Reshaping a nanobody against a Holdemania PTS N-acetylglucosamine transporter subunit IIBC

The surface this nanobody covered was a mostly helical, polar patch of the Holdemania PTS N-acetylglucosamine transporter subunit IIBC. It presented glutamines, a serine, an arginine, a glutamate and a proline, beside an acidic loop carrying a methionine.

Target sequence, possibly a single domain: MRKFLIATHGTLASGIQNALRIITGEIDRVMVIDAFAGPENPVNQIQIYFDQLNDQDEVIILTDLPGGSVNQMLIRYVKRPQTHLVSGVNLSLVLALILDPGEMDTCSLIRQAIPEARQQMLYINEKVEQMSAELNAFF

Starting nanobody (VHH): EVQLVESGGGLVQAGGSLRLSCAASGSTVRNSSVGWYRQAPGKQRVVVASIFIDNYIDYSNSVKGRFTISRDNAKNTVYLQMNSLKPEDTAVYYCWLKGNFRPLYWGQGTQVTVSS

Folding the sequences together gives this model.
């Protein structure tokens, strides 16, 4: 089925997973790799994850930095059928992806979720200032 | 309530053209991802063309170069221009719309039949 692998430098991946558990209550499709956070070799952890997949499984891989070491370890896996690699992971992106009940094809879902997640990155001071300016103009 | 109403389907000979329209109400096409899926008899619904909220446009390989998706924000309408139609394009065409963290909404569908 559709599965998610979050792989990051340090415990960012586990932090996102913990937030997802609090918000959604269920994260069975989400696996994490906290690269360089412990003694395990990230290359080996990645290989074990992919070795355990069924050929029918679809995977969305979410990494922190584009072109970073974690991202580079995962690039080769995009050759696997139904495997998608996305960098720049944040909580909004993962939420947009996992909350789809399966109505969208995966490429369309990813392409829709990325700009949706970007739109959550707001300079809130500007939004408050804009609202105040609009209210003052009204009066 | 979001509503999507497709029009412009019909019967056309191979090599011909059709233009589909999808009038949206209850949400704006400007602030949404929009697109077209199609469903041939006995098959699953598949993607045809999409405009995402960042204005990125994507086409399935089977329609690239023949179909053009567009939208008119003032009329709140999505279009699909279909040129060089083939019998394989015969399907019910569904408009869809997705806002941020909103459900995916579907139109009722419009039939396109391409005769040889």
């Amino acid at each position: 089925m559709r599965k998610f692998l979050i792989a990051t430098h340090g415990t960012l991946a586990s932090g996102i997973q913990n937030a997802l558990r609090i918000i959604t209550g269920e994260i069975d499709r989400v696996m994490v790799i906290d690269a360089f956070a412990g003694p395990e070799n990230p290359v080996n952890q990645i290989q074990i994850y992919f070795d355990q997949l069924n050929d029918q499984d679809e995977v969305i891989i979410l990494t922190d930095l584009p072109g970073g070491s974690v991202n580079q370890m995962l690039i080769r896996y995009v050759k696997r059928p139904q495997t998608h690699l996305v960098s720049g992971v944040n909580l909004s992106l993962v939420l947009a992806l996992i909350l789809d009940p399966g109505e969208m094809d995966t490429c369309s879902l990813i392409r829709q979720a990325i700009p949706e997640a970007r739109q959550q990155m707001l300079y809130i001071n500007e939004k408050v200032e804009q609202m105040s300016a609009e209210l003052n103009a009204f009066f | 309530e979001v509503q999507l109403v497709e029009s412009g389907g019909g019967l056309v000979q191979a090599g011909g053209s059709l233009r589909l329209s999808c009038a949206a109400s209850g949400s704006t096409v400007r602030n949404s991802s929009v697109g077209w899926y199609r469903q041939a008899p006995g098959k699953q619904r598949v993607v045809v063309a999409s405009i995402f909220i960042d204005n990125y446009i994507d086409y399935s390989n089977s329609v690239k170069g023949r179909f053009t998706i567009s939208r008119d924000n003032a009329k709140n309408t999505v279009y699909l221009q279909m040129n060089s139609l083939k019998p394989e394009d015969t399907a019910v065409y569904y408009c869809w719309l997705k806002g941020n963290f909103r459900p995916l909404y579907w139109g009722q569908g419009t039939q396109v039949t391409v005769s040889s």

All structures and binding changes here were computed, and none was checked by experiment. Numbering runs sequentially along each chain rather than following an antibody scheme, and residues belong to the binder unless marked as the target's. Each design was made from, and compared with, the best so far, called the reference.

1. Asp54Arg and Tyr56Asp changed CDR2 of the starting nanobody, where Asp54 rested on target Pro115 and Tyr56 on target Arg111. Under these mutations, predicted affinity fell sharply. No reliable pose emerged, but an arginine at 54 may have been repelled by the target's nearby arginines.

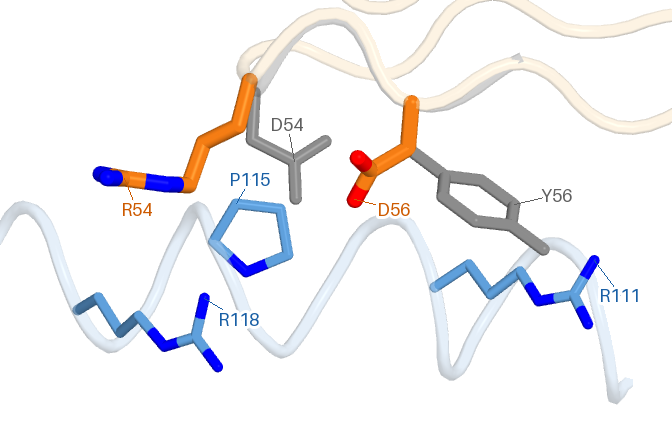
Asp54Arg and Tyr56Asp overlaid on the reference pose, with old side chains gray, new ones orange, and target Arg111, Pro115 and Arg118 blue. Only one of the repeated predictions is pictured each time, with dashes for its possible hydrogen bonds; only those that persist from model to model count as bonds in the text.

2. Asp54Ile and Asp58Gly replaced two CDR2 aspartates, the first touching target Pro115 and the second forming a salt bridge with target Arg111. This design was predicted to bind far less well than the reference. Its placement was uncertain, though losing the charge pair with that arginine was a plausible cost.

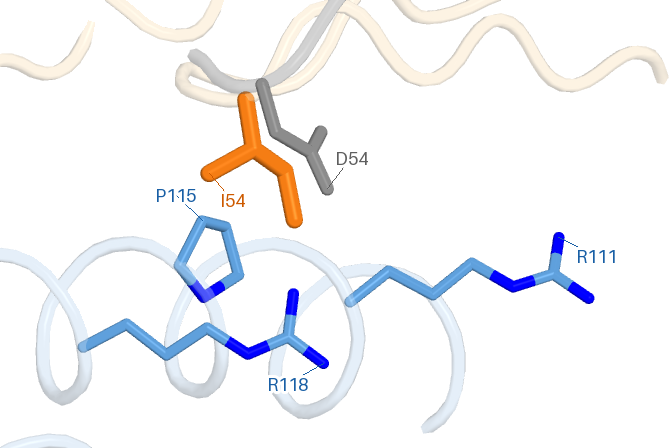
Asp54Ile on the reference pose, near target Arg111, Pro115 and Arg118.

3. Ser33Arg altered a CDR1 residue that grazed target Gln112. Alongside it, Phe101Tyr altered a CDR3 residue that lay against target Ala96, Glu116 and Gln120, with a backbone hydrogen bond to that glutamate. In the calculations, the pair appeared to compromise binding severely. No dependable structure resulted, and either the bulky arginine or the added hydroxyl might have crowded the interface.

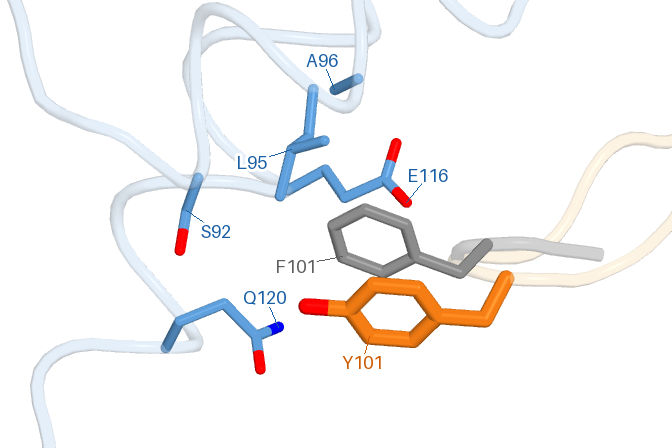
Phe101Tyr on the reference pose, among target Ala96, Glu116 and Gln120.

4. Lys98Asp and Phe101Leu both fell in CDR3, where Lys98 leaned on target Gln112 and Phe101 on target Ala96, Glu116 and Gln120. By the model's reckoning, this was a much weaker binder than the reference. Its contacts were unresolved, but reversing the charge at 98 probably suited the acidic surroundings poorly.

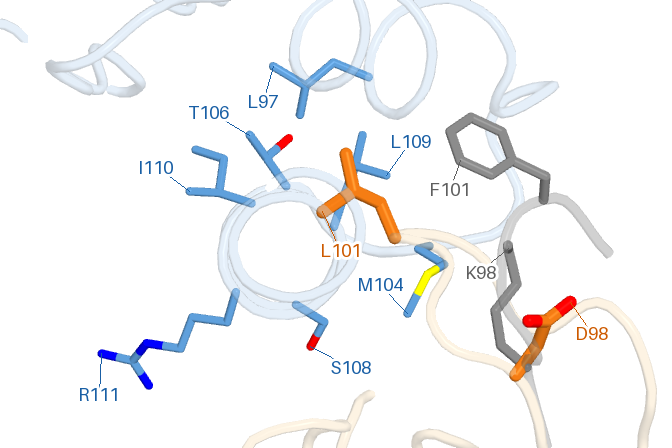
Lys98Asp and Phe101Leu on the reference pose, with target Met104, Ser108 and Arg111.

5. Asn100Tyr replaced a CDR3 residue that touched target Glu116 and hydrogen-bonded to target Gln119, while Leu104Met replaced one lying against target Glu103 and Met104. Computed affinity dropped steeply with these mutations. The complex could not be modelled with confidence; perhaps tyrosine was too large, or flexible methionine fitted less snugly than leucine.

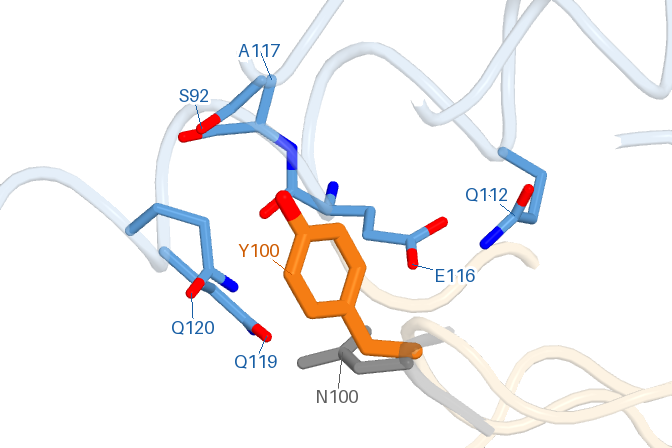
Asn100Tyr on the reference pose, beside target Glu116, Gln119 and Gln120.

6. Ile53Ala and Tyr56Arg changed CDR2, where Ile53 covered target Pro115 and Glu116 and Tyr56 met target Arg111. The nanobody carrying them fell far short of the reference in predicted binding. There was no trustworthy pose, but alanine likely gave up useful packing, and the new arginine may have faced a like charge.

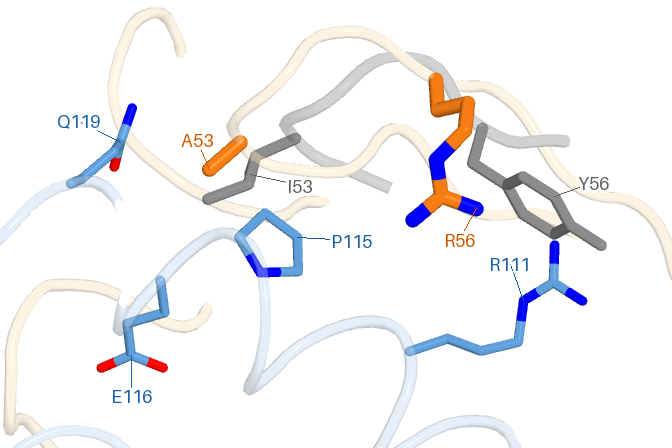
Ile53Ala and Tyr56Arg with target Arg111, Pro115 and Glu116.

7. Ser33Asn came with Leu104Ala. The CDR1 serine had only brushed target Gln112, whereas the CDR3 leucine sat against target Glu103 and Met104. The modelling suggested that binding suffered greatly. New contacts could not be assigned, though trimming leucine to a methyl group may have removed hydrophobic contact with the target's methionine.

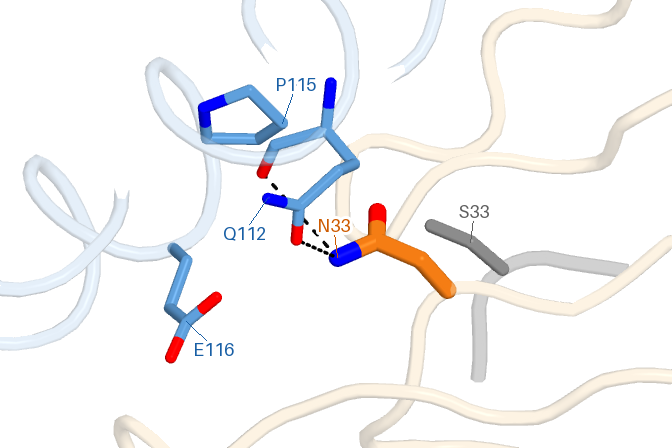
Ser33Asn near target Gln112, Pro115 and Glu116.

8. Ser33Asp and Asn100Gly replaced the serine skimming target Gln112 and the asparagine engaging target Glu116 and Gln119. The model rated this variant a far weaker binder than the reference. It found no convincing pose. An added acid near the target's glutamate, or a CDR3 loosened by glycine, could have been responsible.

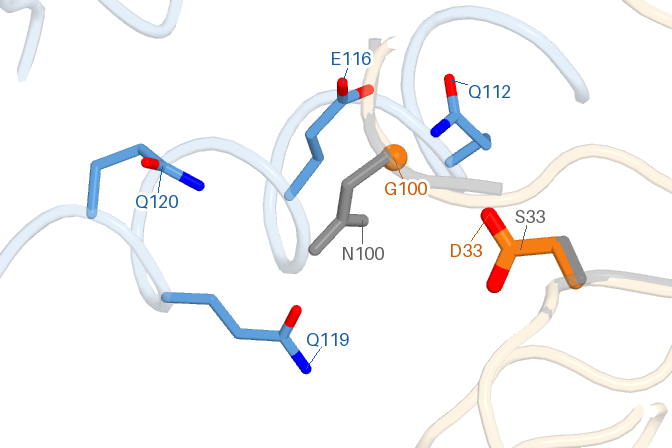
Ser33Asp and Asn100Gly on the reference pose, with target Gln112, Glu116 and Gln119.

9. Ile53Tyr changed the CDR2 contact with target Pro115 and Glu116, and Lys98Leu changed the CDR3 contact with target Gln112. Under this pair, modelled affinity moved far downward. The geometry remained uncertain, but the ring may have been too bulky, and leucine removed a positive charge that probably complemented the target.

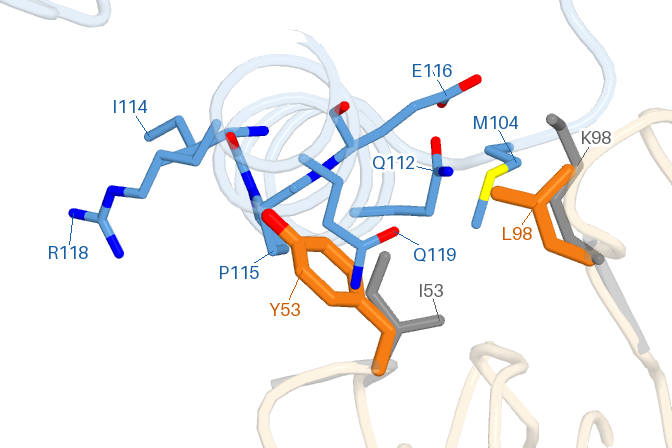
Ile53Tyr and Lys98Leu on the reference pose, with target Gln112, Pro115 and Glu116.

10. Asp58Lys replaced the salt-bridge partner of target Arg111, and Leu104His replaced the leucine on target Glu103 and Met104. This design underperformed the reference in predicted binding by a wide margin. It had no settled placement. Lysine would presumably turn attraction into repulsion, while histidine offered the target's methionine a more polar neighbour.

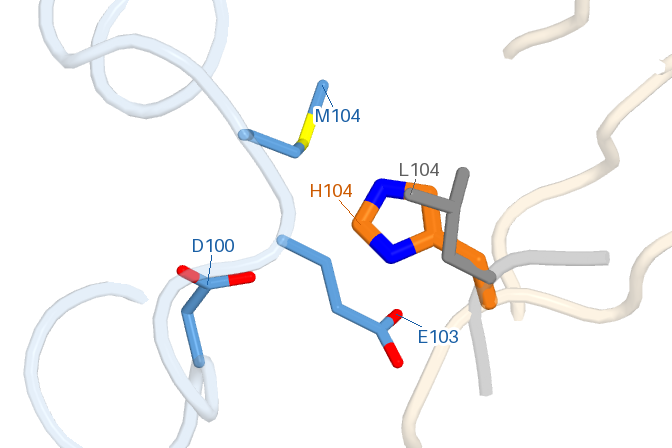
Leu104His beside target Asp100, Glu103 and Met104.

11. Asp54Leu and Asp58Glu changed the CDR2 aspartates facing target Pro115 and Arg111, respectively. In the calculations, they appeared to weaken binding drastically. No firm pose was available to explain this. Glutamate kept the charge at 58, so its extra length or the loss of Asp54 may have mattered.

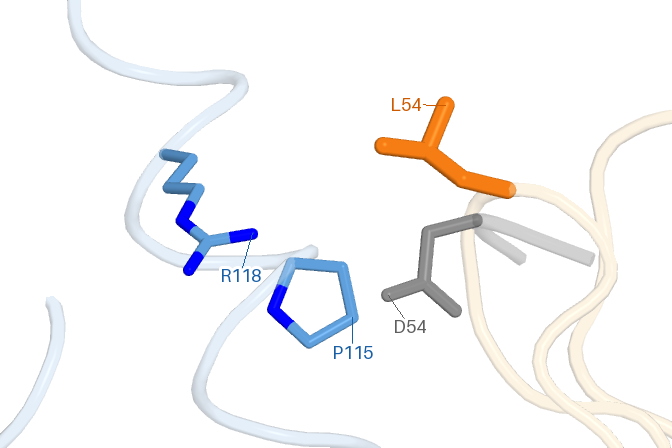
Asp54Leu on the reference pose, near target Pro115 and Arg118.

12. Ile53Leu shifted the branch point of the side chain on target Pro115 and Glu116, and Tyr56Gly removed the ring lying on target Arg111. By the model's reckoning, this was a stronger binder, and it became the reference. Leu53 kept both contacts, Gly56 scarcely reached the arginine, and Asn100 lost its packing against target Glu116. These contacts did not explain the gain, although leucine may have fitted better or glycine may have relaxed CDR2.

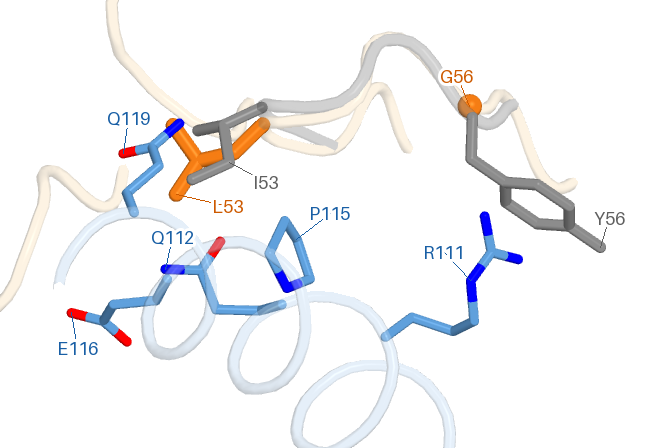
Ile53Leu and Tyr56Gly with target Arg111, Pro115 and Glu116.

13. Asp58Ser and Trp96Asn replaced the CDR2 acid paired with target Arg111 and the CDR3 ring resting on target Met104. With these mutations, predicted affinity sank far below that of the new reference. The pose was unreliable, but two small polar residues probably could not replace a salt bridge and a broad hydrophobic contact.

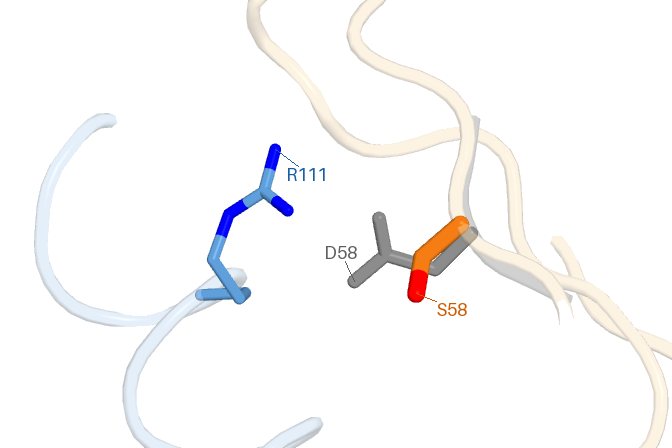
Asp58Ser opposite target Arg111.

14. Ser50Asn and Phe52Tyr lay in CDR2, where Ser50 just reached target Ser108 and Phe52 spanned target Ser108, Arg111 and Gln112. The nanobody carrying both outperformed the reference in predicted binding and took its place. Asn50 now hydrogen-bonded to target Ser108, while Tyr52 stayed on target Arg111 and Gln112. The longer amide plausibly gave the target's serine a better polar partner, though neither mutation was tested alone.

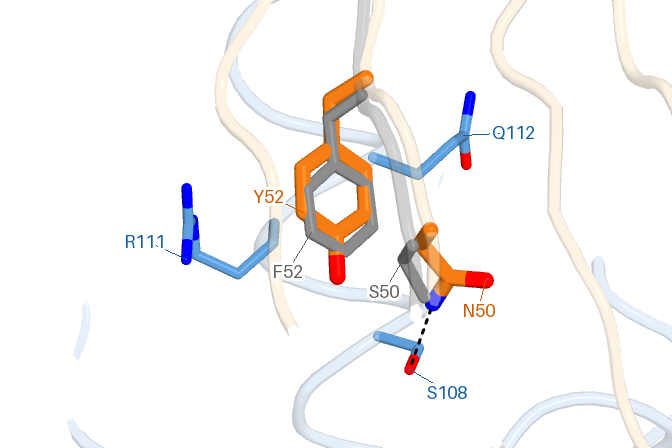
Ser50Asn and Phe52Tyr with target Ser108, Arg111 and Gln112.

15. Trp96Leu and Phe101Leu replaced two CDR3 aromatics. Trp96 lay on target Met104, and Phe101 now touched target Ser92, Glu116 and Gln120, keeping its backbone hydrogen bond. The modelling pointed to a large loss of binding. No clear pose emerged, but leucine may have covered the target's methionine less well than tryptophan, or been the wrong shape at 101.

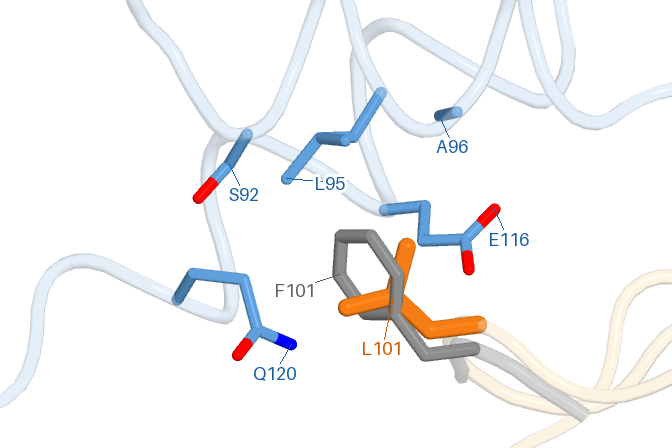
Phe101Leu among target Ser92, Glu116 and Gln120.

16. Asn100Val and Phe101Thr changed adjacent CDR3 residues. In this reference, Asn100 touched target Glu116 again and hydrogen-bonded to target Gln119, while Phe101 met target Ser92, Glu116 and Gln120. The model judged the variant a stronger binder, so both mutations were kept. Val100 gave up the hydrogen bond and sat against target Glu116 and Gln120, Thr101 retained only the backbone bond to that glutamate, and Leu53 gained contact with target Gln119. Two β-branched residues may have steadied the loop, with valine taking over some of the ring's packing.

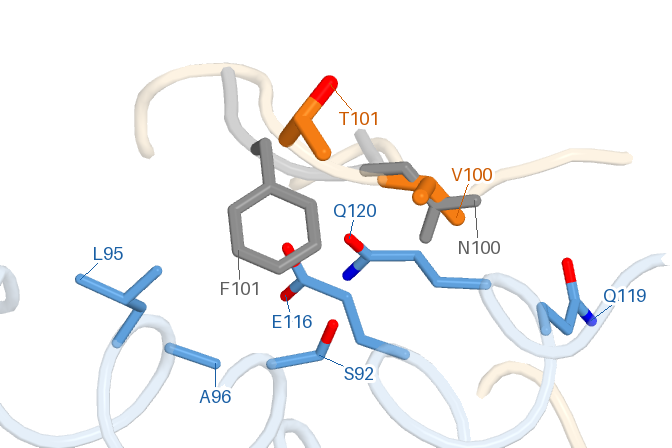
Asn100Val and Phe101Thr with target Glu116, Gln119 and Gln120.

17. Tyr52Ile replaced the CDR2 ring on target Arg111 and Gln112, and Leu104Arg replaced the CDR3 leucine on target Met104. Under these mutations, computed affinity declined heavily. Contacts were unresolved. Isoleucine lacks a flat face to lay against long polar side chains, and arginine may have suited the methionine poorly despite the acids nearby.

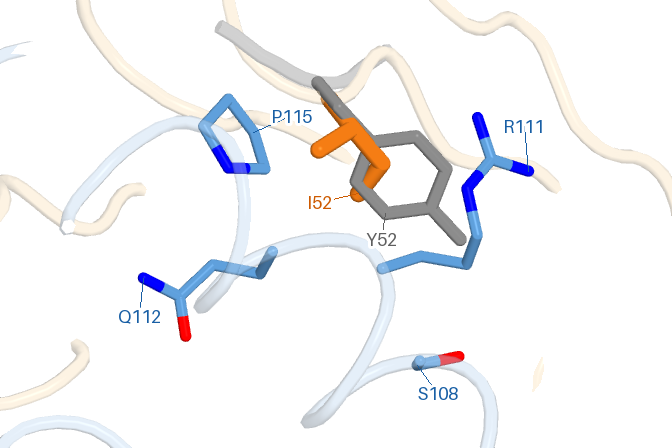
Tyr52Ile on the reference pose, beside target Arg111 and Gln112.

18. Tyr52Asn and Asp54Thr changed the same ring on target Arg111 and Gln112, together with the aspartate on target Pro115. This design was predicted to bind much more weakly than the reference. With no secure pose, lost aromatic packing and lost negative charge both remained possible causes.

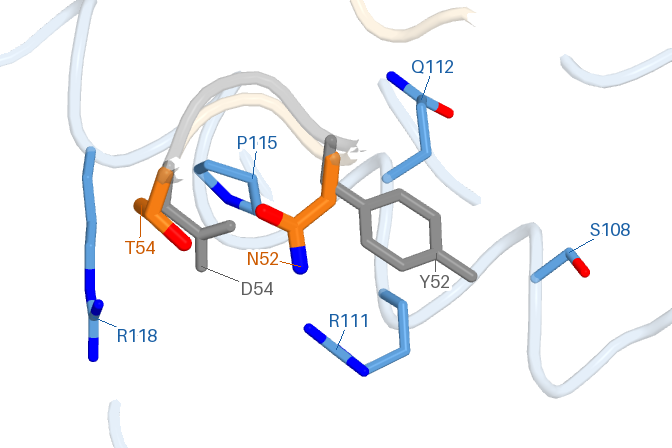
Tyr52Asn and Asp54Thr on the reference pose, with target Arg111, Gln112 and Pro115.

The best overall was design 16, which was predicted to bind far better than the starting nanobody. It carried Ser50Asn, Phe52Tyr, Ile53Leu, Tyr56Gly, Asn100Val and Phe101Thr, and its interface was modelled with confidence.

Final sequence: EVQLVESGGGLVQAGGSLRLSCAASGSTVRNSSVGWYRQAPGKQRVVVANIYLDNGIDYSNSVKGRFTISRDNAKNTVYLQMNSLKPEDTAVYYCWLKGVTRPLYWGQGTQVTVSS

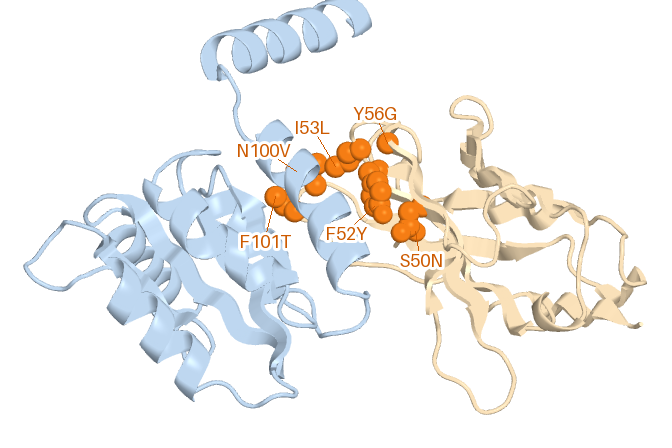
The final complex, with the target pale blue, the binder pale orange and the mutated side chains as orange spheres.

For this target, the predictions favored a CDR2 with an amide at 50 bonding to target Ser108, an aromatic at 52 on target Arg111 and Gln112, and leucine at 53 across target Pro115, Glu116 and Gln119. They also favored keeping Asp54 beside target Pro115 and Asp58 paired with target Arg111. Position 56 needed no side chain when accompanied by Leu53.

In CDR3, they favored hydrophobic Trp96 and Leu104 on target Met104, and Lys98, which touched target Gln112 and formed a salt bridge with target Glu116 in the final model. Compact, β-branched residues suited 100 and 101, with the backbone bond to that glutamate preserved. The framework contributed too, with Tyr37 hydrogen-bonding to target Asp105 and Ser108, Val47 resting on target Asp105, and Trp106 engaging target Glu103.

The predictions disfavored designs that removed the ring at 52 or 96, replaced either CDR2 aspartate or Lys98, or changed Ser33 or Leu104. Because every mutation came paired with another, these preferences describe combinations more securely than single residues.